The target was 8-oxo-dGTP diphosphatase from Gammaproteobacteria.

Target sequence: MRDLHVVAAVIQFSNKILAAKRLPGGPSGLKWEFPGGKVEKGESPQDALQREIREELSLEISVQQDIGTFATVIGDVRIHLQCFRCVAQSEVVVLSAHSEVMWCSPADLRTLDWALPDVPVIDVI

Starting binder sequence: MNKRRRRRLLLKAERKLKKMSEEQLELLLKQAEKVIRELEEKEKKGVLTEKSRERLEFKKDVLRVVKRILKEREERQ

Backbone model:
Amino acid sequence: MRDLHVVAAVIQFSNKILAAKRLPGGPSGLKWEFPGGKVEKGESPQDALQREIREELSLEISVQQDIGTFATVIGDVRIHLQCFRCVAQSEVVVLSAHSEVMWCSPADLRTLDWALPDVPVIDVI
Amino acid sequence: MNKRRRRRLLLKAERKLKKMSEEQLELLLKQAEKVIRELEEKEKKGVLTEKSRERLEFKKDVLRVVKRILKEREERQ
């Protein structure tokens, strides 16, 4: 069993939260996620998140509250998804790592087909 | 990301960009240029991951499309 630390952003603009649809491929292909990525050597979780969101979406975010870390086992990997509430100053994004994005009301979040690690996040936001 | 998927993403982006206001496009231009500069600095230092290199190249393509849209709108005024 391997452990993987991933950070994810629950990004808010106005009353809506950003969901991003993964590219095809792999067991979670085309599933929805809160965008993020791995923490690189020498980065804080917050810095990693700002970097990933800038690279993936061309979006500046202010990283706010740590909402918790949620563990999920997929195959021989335990994924520790550390999630932060974030605020964006704009809804304008350009994708480079996802097939689609959607700014969702809280009610609409539950209608999306979420990747397994992201499912528990829905219940606490 | 393979070449066909990348082109499809760029066409999708172009459609969305054409619907944006000049104000939104100008903001996106500033943000994209900042990210491009940061990624190019990492590339010069030899610390850019292959994933980030792909993102850098895609952002340059998007930037070119944004500039083209802004120029076309300016010419129509």

All structures and effects on binding described here were computed rather than measured.

## Candidate 1: L28I

The binder mutation L28I, in helix 2, was favored by the calculation. Leucine had rested against target V92 and V94, whereas isoleucine retained only V94. Elsewhere, binder K16 gained a hydrogen bond to the backbone of target V93, while binder contacts with target E55 and L95 were lost. The β-branched side chain may have seated the helix better against this hydrophobic loop. The candidate became the parent sequence.

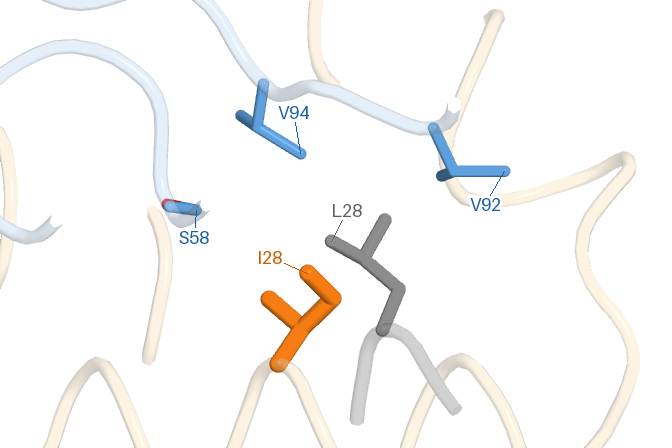
L28I near target S58, V92 and V94, with the old side chain in gray, the new one in orange and target residues in blue. These views use one predicted model apiece and draw its polar contacts as dashes; some don't hold up in repeat predictions, and the text doesn't count them.

## Candidate 2: Q31P

With Q31P, also in helix 2, the modelled interface improved greatly. Proline lay against target S58 and E60, as glutamine had, and binder I28 gained contacts with target S58 and V93. Proline usually strains a helix, but here its compact ring or a local bend may have permitted a closer approach. The mutation was carried forward.

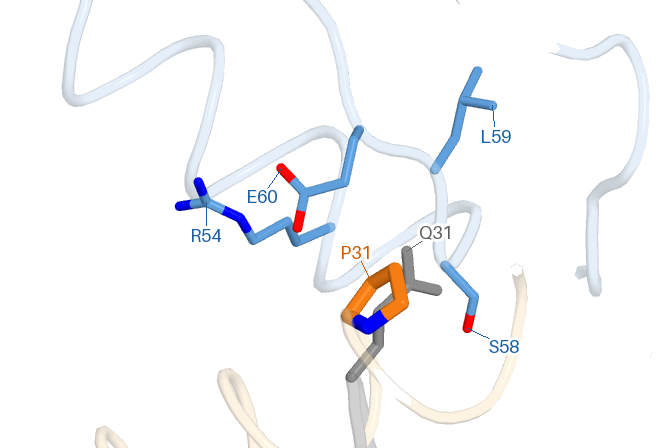
Q31P with target R54, S58, L59 and E60.

## Candidate 3: L27M

L27M was predicted to be damaging. The helix 2 leucine had only grazed target S58, S90 and V92. Methionine settled against S90, but binder R5 lost contact with target P24. These changes did not clearly explain the result, and the parent sequence was kept.

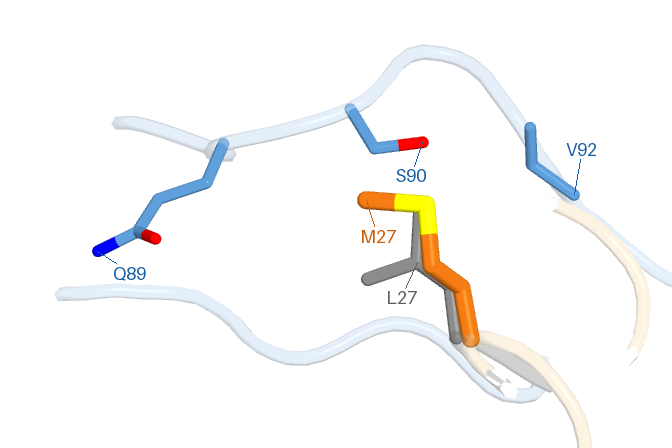
L27M beside target Q89, S90 and V92.

## Candidate 4: Q24K+V62M

The calculation strongly disfavored Q24K+V62M, in helices 2 and 3 respectively, and the pair was discarded. The new side chains kept their predecessors' partners, target V92 for position 24 and V94 for position 62. However, binder I28 lost target S58 and V93, and binder R5 lost target P24. The longer residues may have disturbed the fit around the target's valines, although neither could be blamed individually.

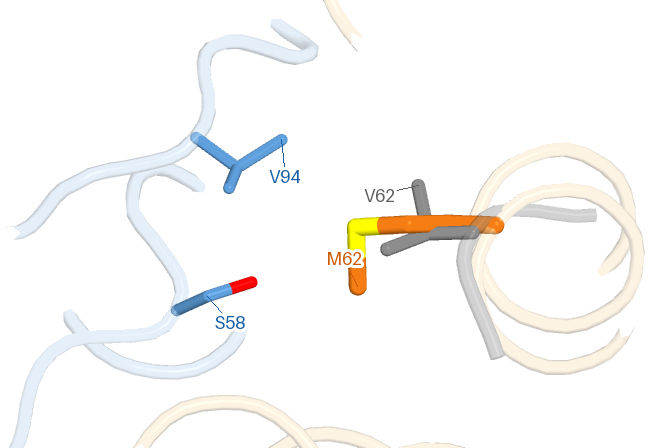
V62M with target S58 and V94.

## Candidate 5: L9S

The modelled interface deteriorated with L9S, in helix 1. Leucine had brushed target L23, S96 and H98, whereas serine made no lasting contact, and binder R5 again lost target P24. A small polar residue probably gave up useful hydrophobic cover and may have weakened the helix. Leucine was retained.

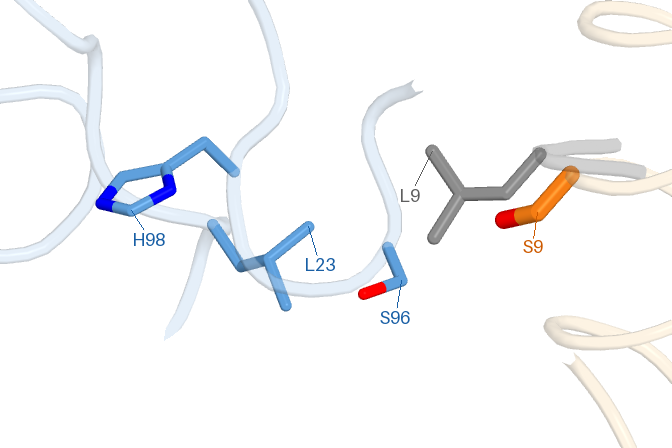
L9S near target L23, S96 and H98.

## Candidate 6: I28V

I28V was predicted to be advantageous and entered the parent sequence. Isoleucine had touched target S58, V92, V93 and V94, while valine kept only V94, and binder L9 gained a contact with target L23. The progression from leucine through isoleucine to valine suggested that a compact, β-branched residue mattered more here than broad contact.

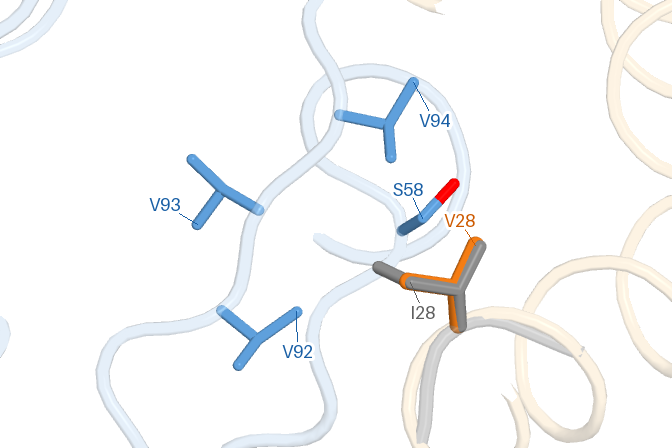
I28V with target S58, V92, V93 and V94.

## Candidate 7: Q24L

Q24L caused a large deterioration of the modelled interface and was rejected. Leucine met target V92 just as glutamine had, but binder L9 lost target L23 and binder V62 lost target V94. A hydrophobic neighbor was thus no guarantee that leucine would suit the site. Together with the lysine-containing candidate, this suggested that glutamine's shape or neutral amide helped position the binder.

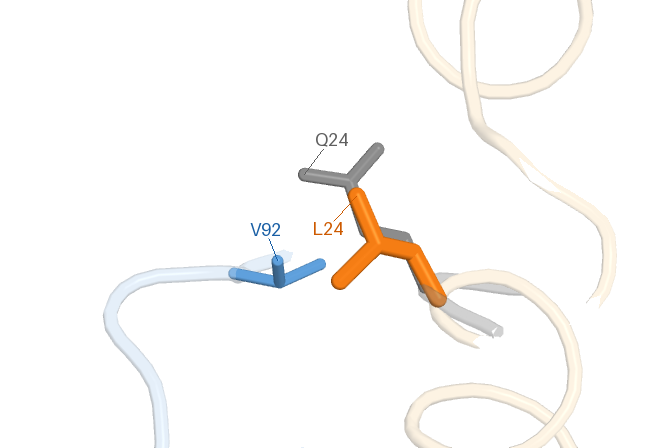
Q24L beside target V92.

## Candidate 8: R5G

R5G, in helix 1, was predicted to be tolerated, without a gain, so the parent sequence stood. Arginine had lain along target L23 and P24, and glycine made no persistent contact. Binder M1 took up L23, while binder L9 shifted from L23 to target S96, which may have compensated.

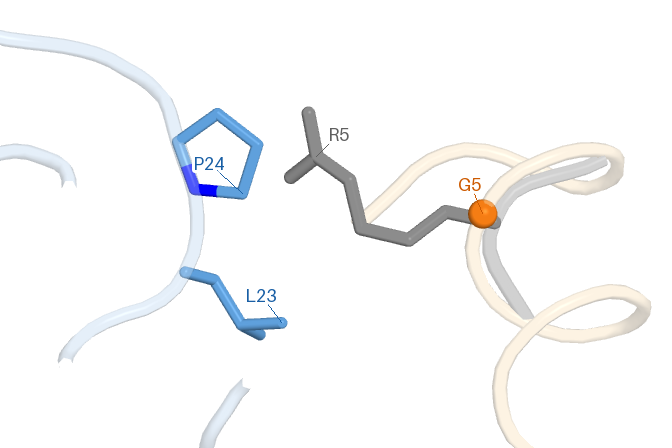
R5G with target L23 and P24.

## Candidate 9: V62L

The calculation was indifferent to V62L, which was not adopted. Leucine preserved valine's contact with target V94. Binder P31 gained a contact with target R54, and binder K59 a hydrogen bond to its backbone, without net benefit. Position 62 therefore seemed to have room for a modestly larger aliphatic residue.

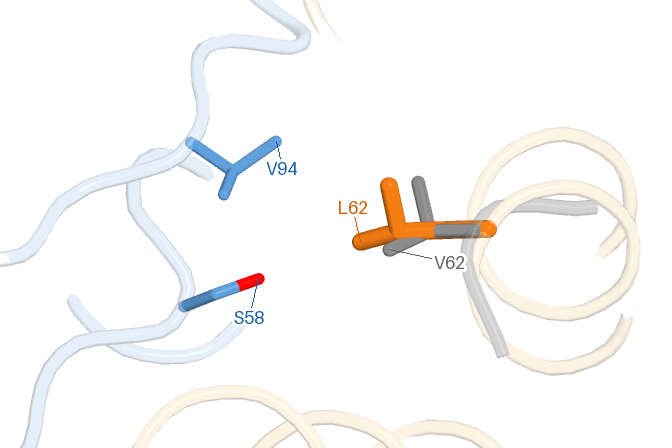
V62L near target S58 and V94.

## Candidate 10: K12R

K12R, in helix 1, left the modelled interface about as favorable as before. Both basic side chains formed a hydrogen bond to the backbone of target S99, so arginine apparently offered nothing beyond lysine, which was kept.

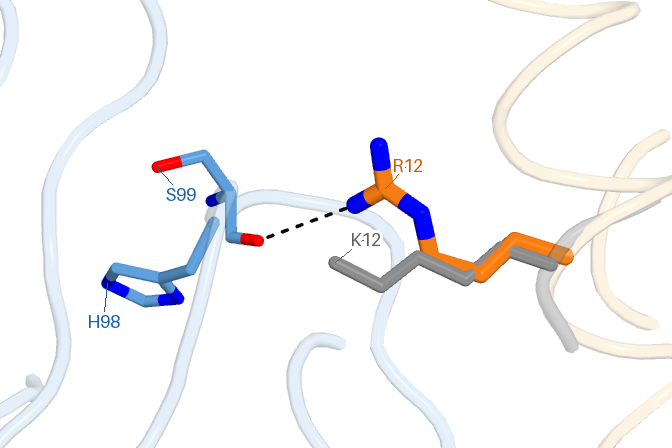
K12R with target H98 and S99.

## Candidate 11: R5M+K59H

R5M+K59H was favored by the calculation, and both mutations were carried forward. Methionine maintained arginine's contacts with target L23 and P24, a nonpolar patch suited to an uncharged chain. In helix 3, histidine lay against target E55 and hydrogen-bonded to its backbone, as lysine had, but lacked lysine's bond to target S58. Binder L9 gained target S96 and binder F58 gained target L95, while binder V62 lost target V94. The benefit could not be assigned to either mutation alone.

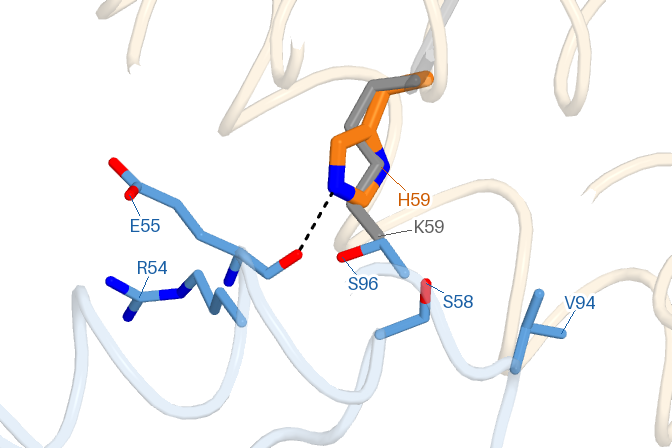
K59H with target R54, E55, S58, V94 and S96.

## Candidate 12: K16E+R55K

K16E+R55K was predicted to be neutral and was not retained. Glutamate at position 16 lost lysine's hydrogen bond to the backbone of target V93. In helix 3, arginine had formed salt bridges with target E52, E55 and E56, whereas lysine reached only E55. Binder residues 42 and 55 were, however, no longer close to the like-charged target R51, and relief of that repulsion may have offset the losses.

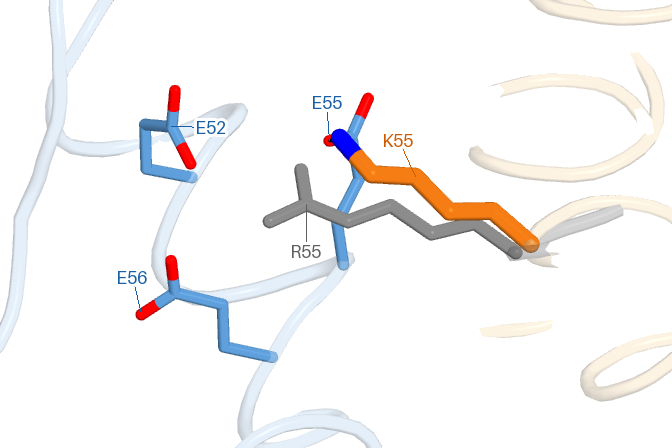
R55K facing target E52, E55 and E56.

## Candidate 13: L39K

The modelled interface neither improved nor deteriorated appreciably with L39K. The helix 2 leucine had scarcely reached target E55, while lysine lay against it and formed a salt bridge. The cost of desolvating the charges may have canceled their attraction. The parent sequence was unchanged.

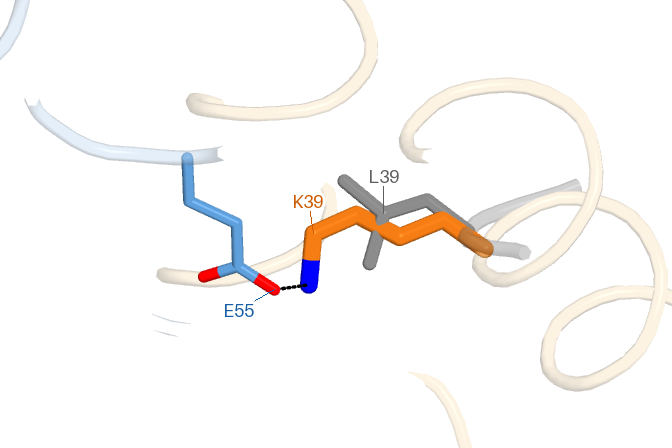
L39K beside target E55.

## Candidate 14: M5L+R55K

M5L+R55K was tolerated in the calculation but brought no advantage and was set aside. Leucine covered target L23 and P24 as methionine had, although binder L9 lost target S96. Lysine 55 again kept only the salt bridge to target E55 and avoided target R51. Arginine's wider network therefore appeared dispensable in both combinations.

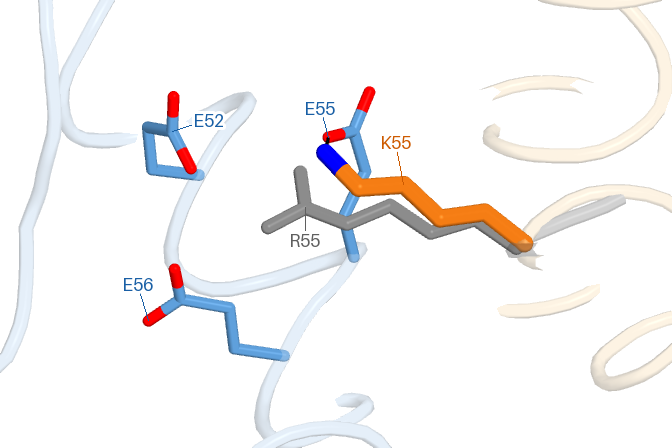
R55K with target E52, E55 and E56.

## Candidate 15: K12T

K12T made little difference to predicted binding and was not carried forward. The shorter threonine lost lysine's hydrogen bond to the backbone of target S99 and found no stable partner, implying that this bond contributed little.

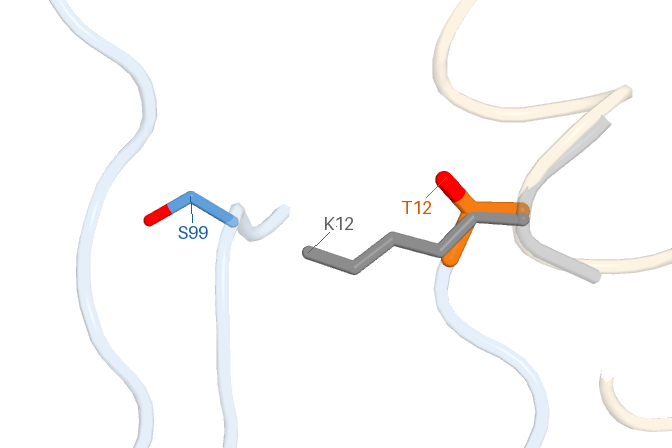
K12T near target S99.

## Candidate 16: K12G

K12G was likewise predicted to be tolerated, and the parent sequence remained in place. Glycine also lacked the bond to target S99. With lysine, arginine, threonine and glycine all comparable, binder position 12 appeared permissive.

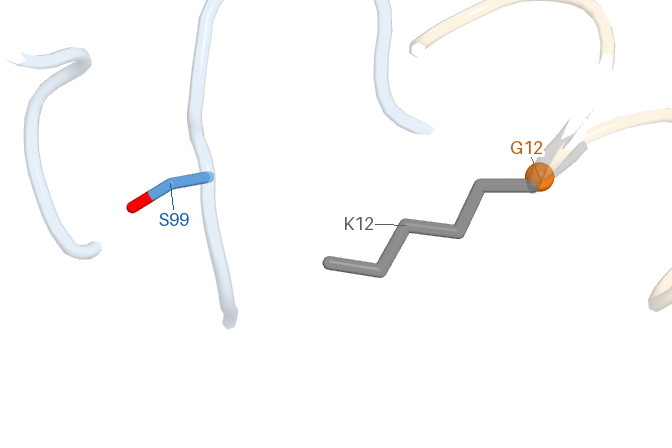
K12G near target S99.

## Final design and target preferences

The best design was candidate 11, carrying R5M+L28V+Q31P+K59H relative to the start. The calculation strongly favored it over the starting binder, and its interface was predicted with confidence.

Final binder sequence: MNKRMRRRLLLKAERKLKKMSEEQLELVLKPAEKVIRELEEKEKKGVLTEKSRERLEFHKDVLRVVKRILKEREERQ

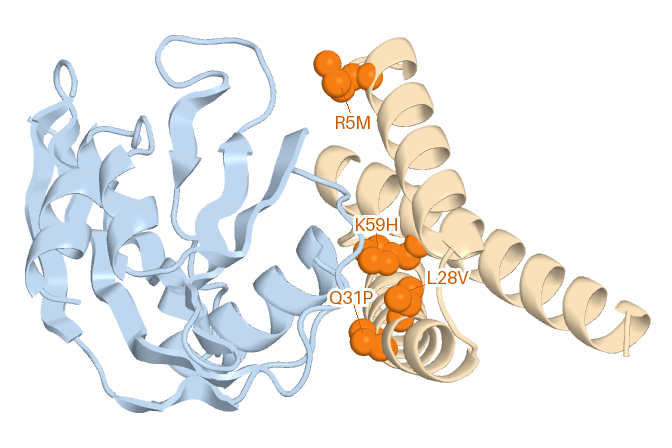
The final complex, with the target in pale blue, the binder in pale orange and side chains that differ from the start as orange spheres.

The predictions favored a compact helix 2 face against the target loops at S58–E60 and V92–V94, with glutamine at binder position 24, a small β-branched residue at 28 and proline at 31. Binder M20 and F58 added hydrophobic contacts with target V92 and V94–S96, respectively, but were never varied. Near target L23 and P24, leucine was preferred to serine at binder position 9, while position 5 was more accommodating. Methionine there was advantageous in combination with histidine 59, which lay against target E55.

Binder position 55 met the target's acidic E52, E55 and E56 patch, and either arginine or lysine served in the models. An added salt bridge from position 39 brought no predicted gain, and the hydrogen bond from position 12 was expendable. The calculations argued against leucine at 24, lysine at 24 combined with methionine at 62, methionine at 27 and serine at 9. Overall, they appeared to reward close steric fit more than additional polar contacts.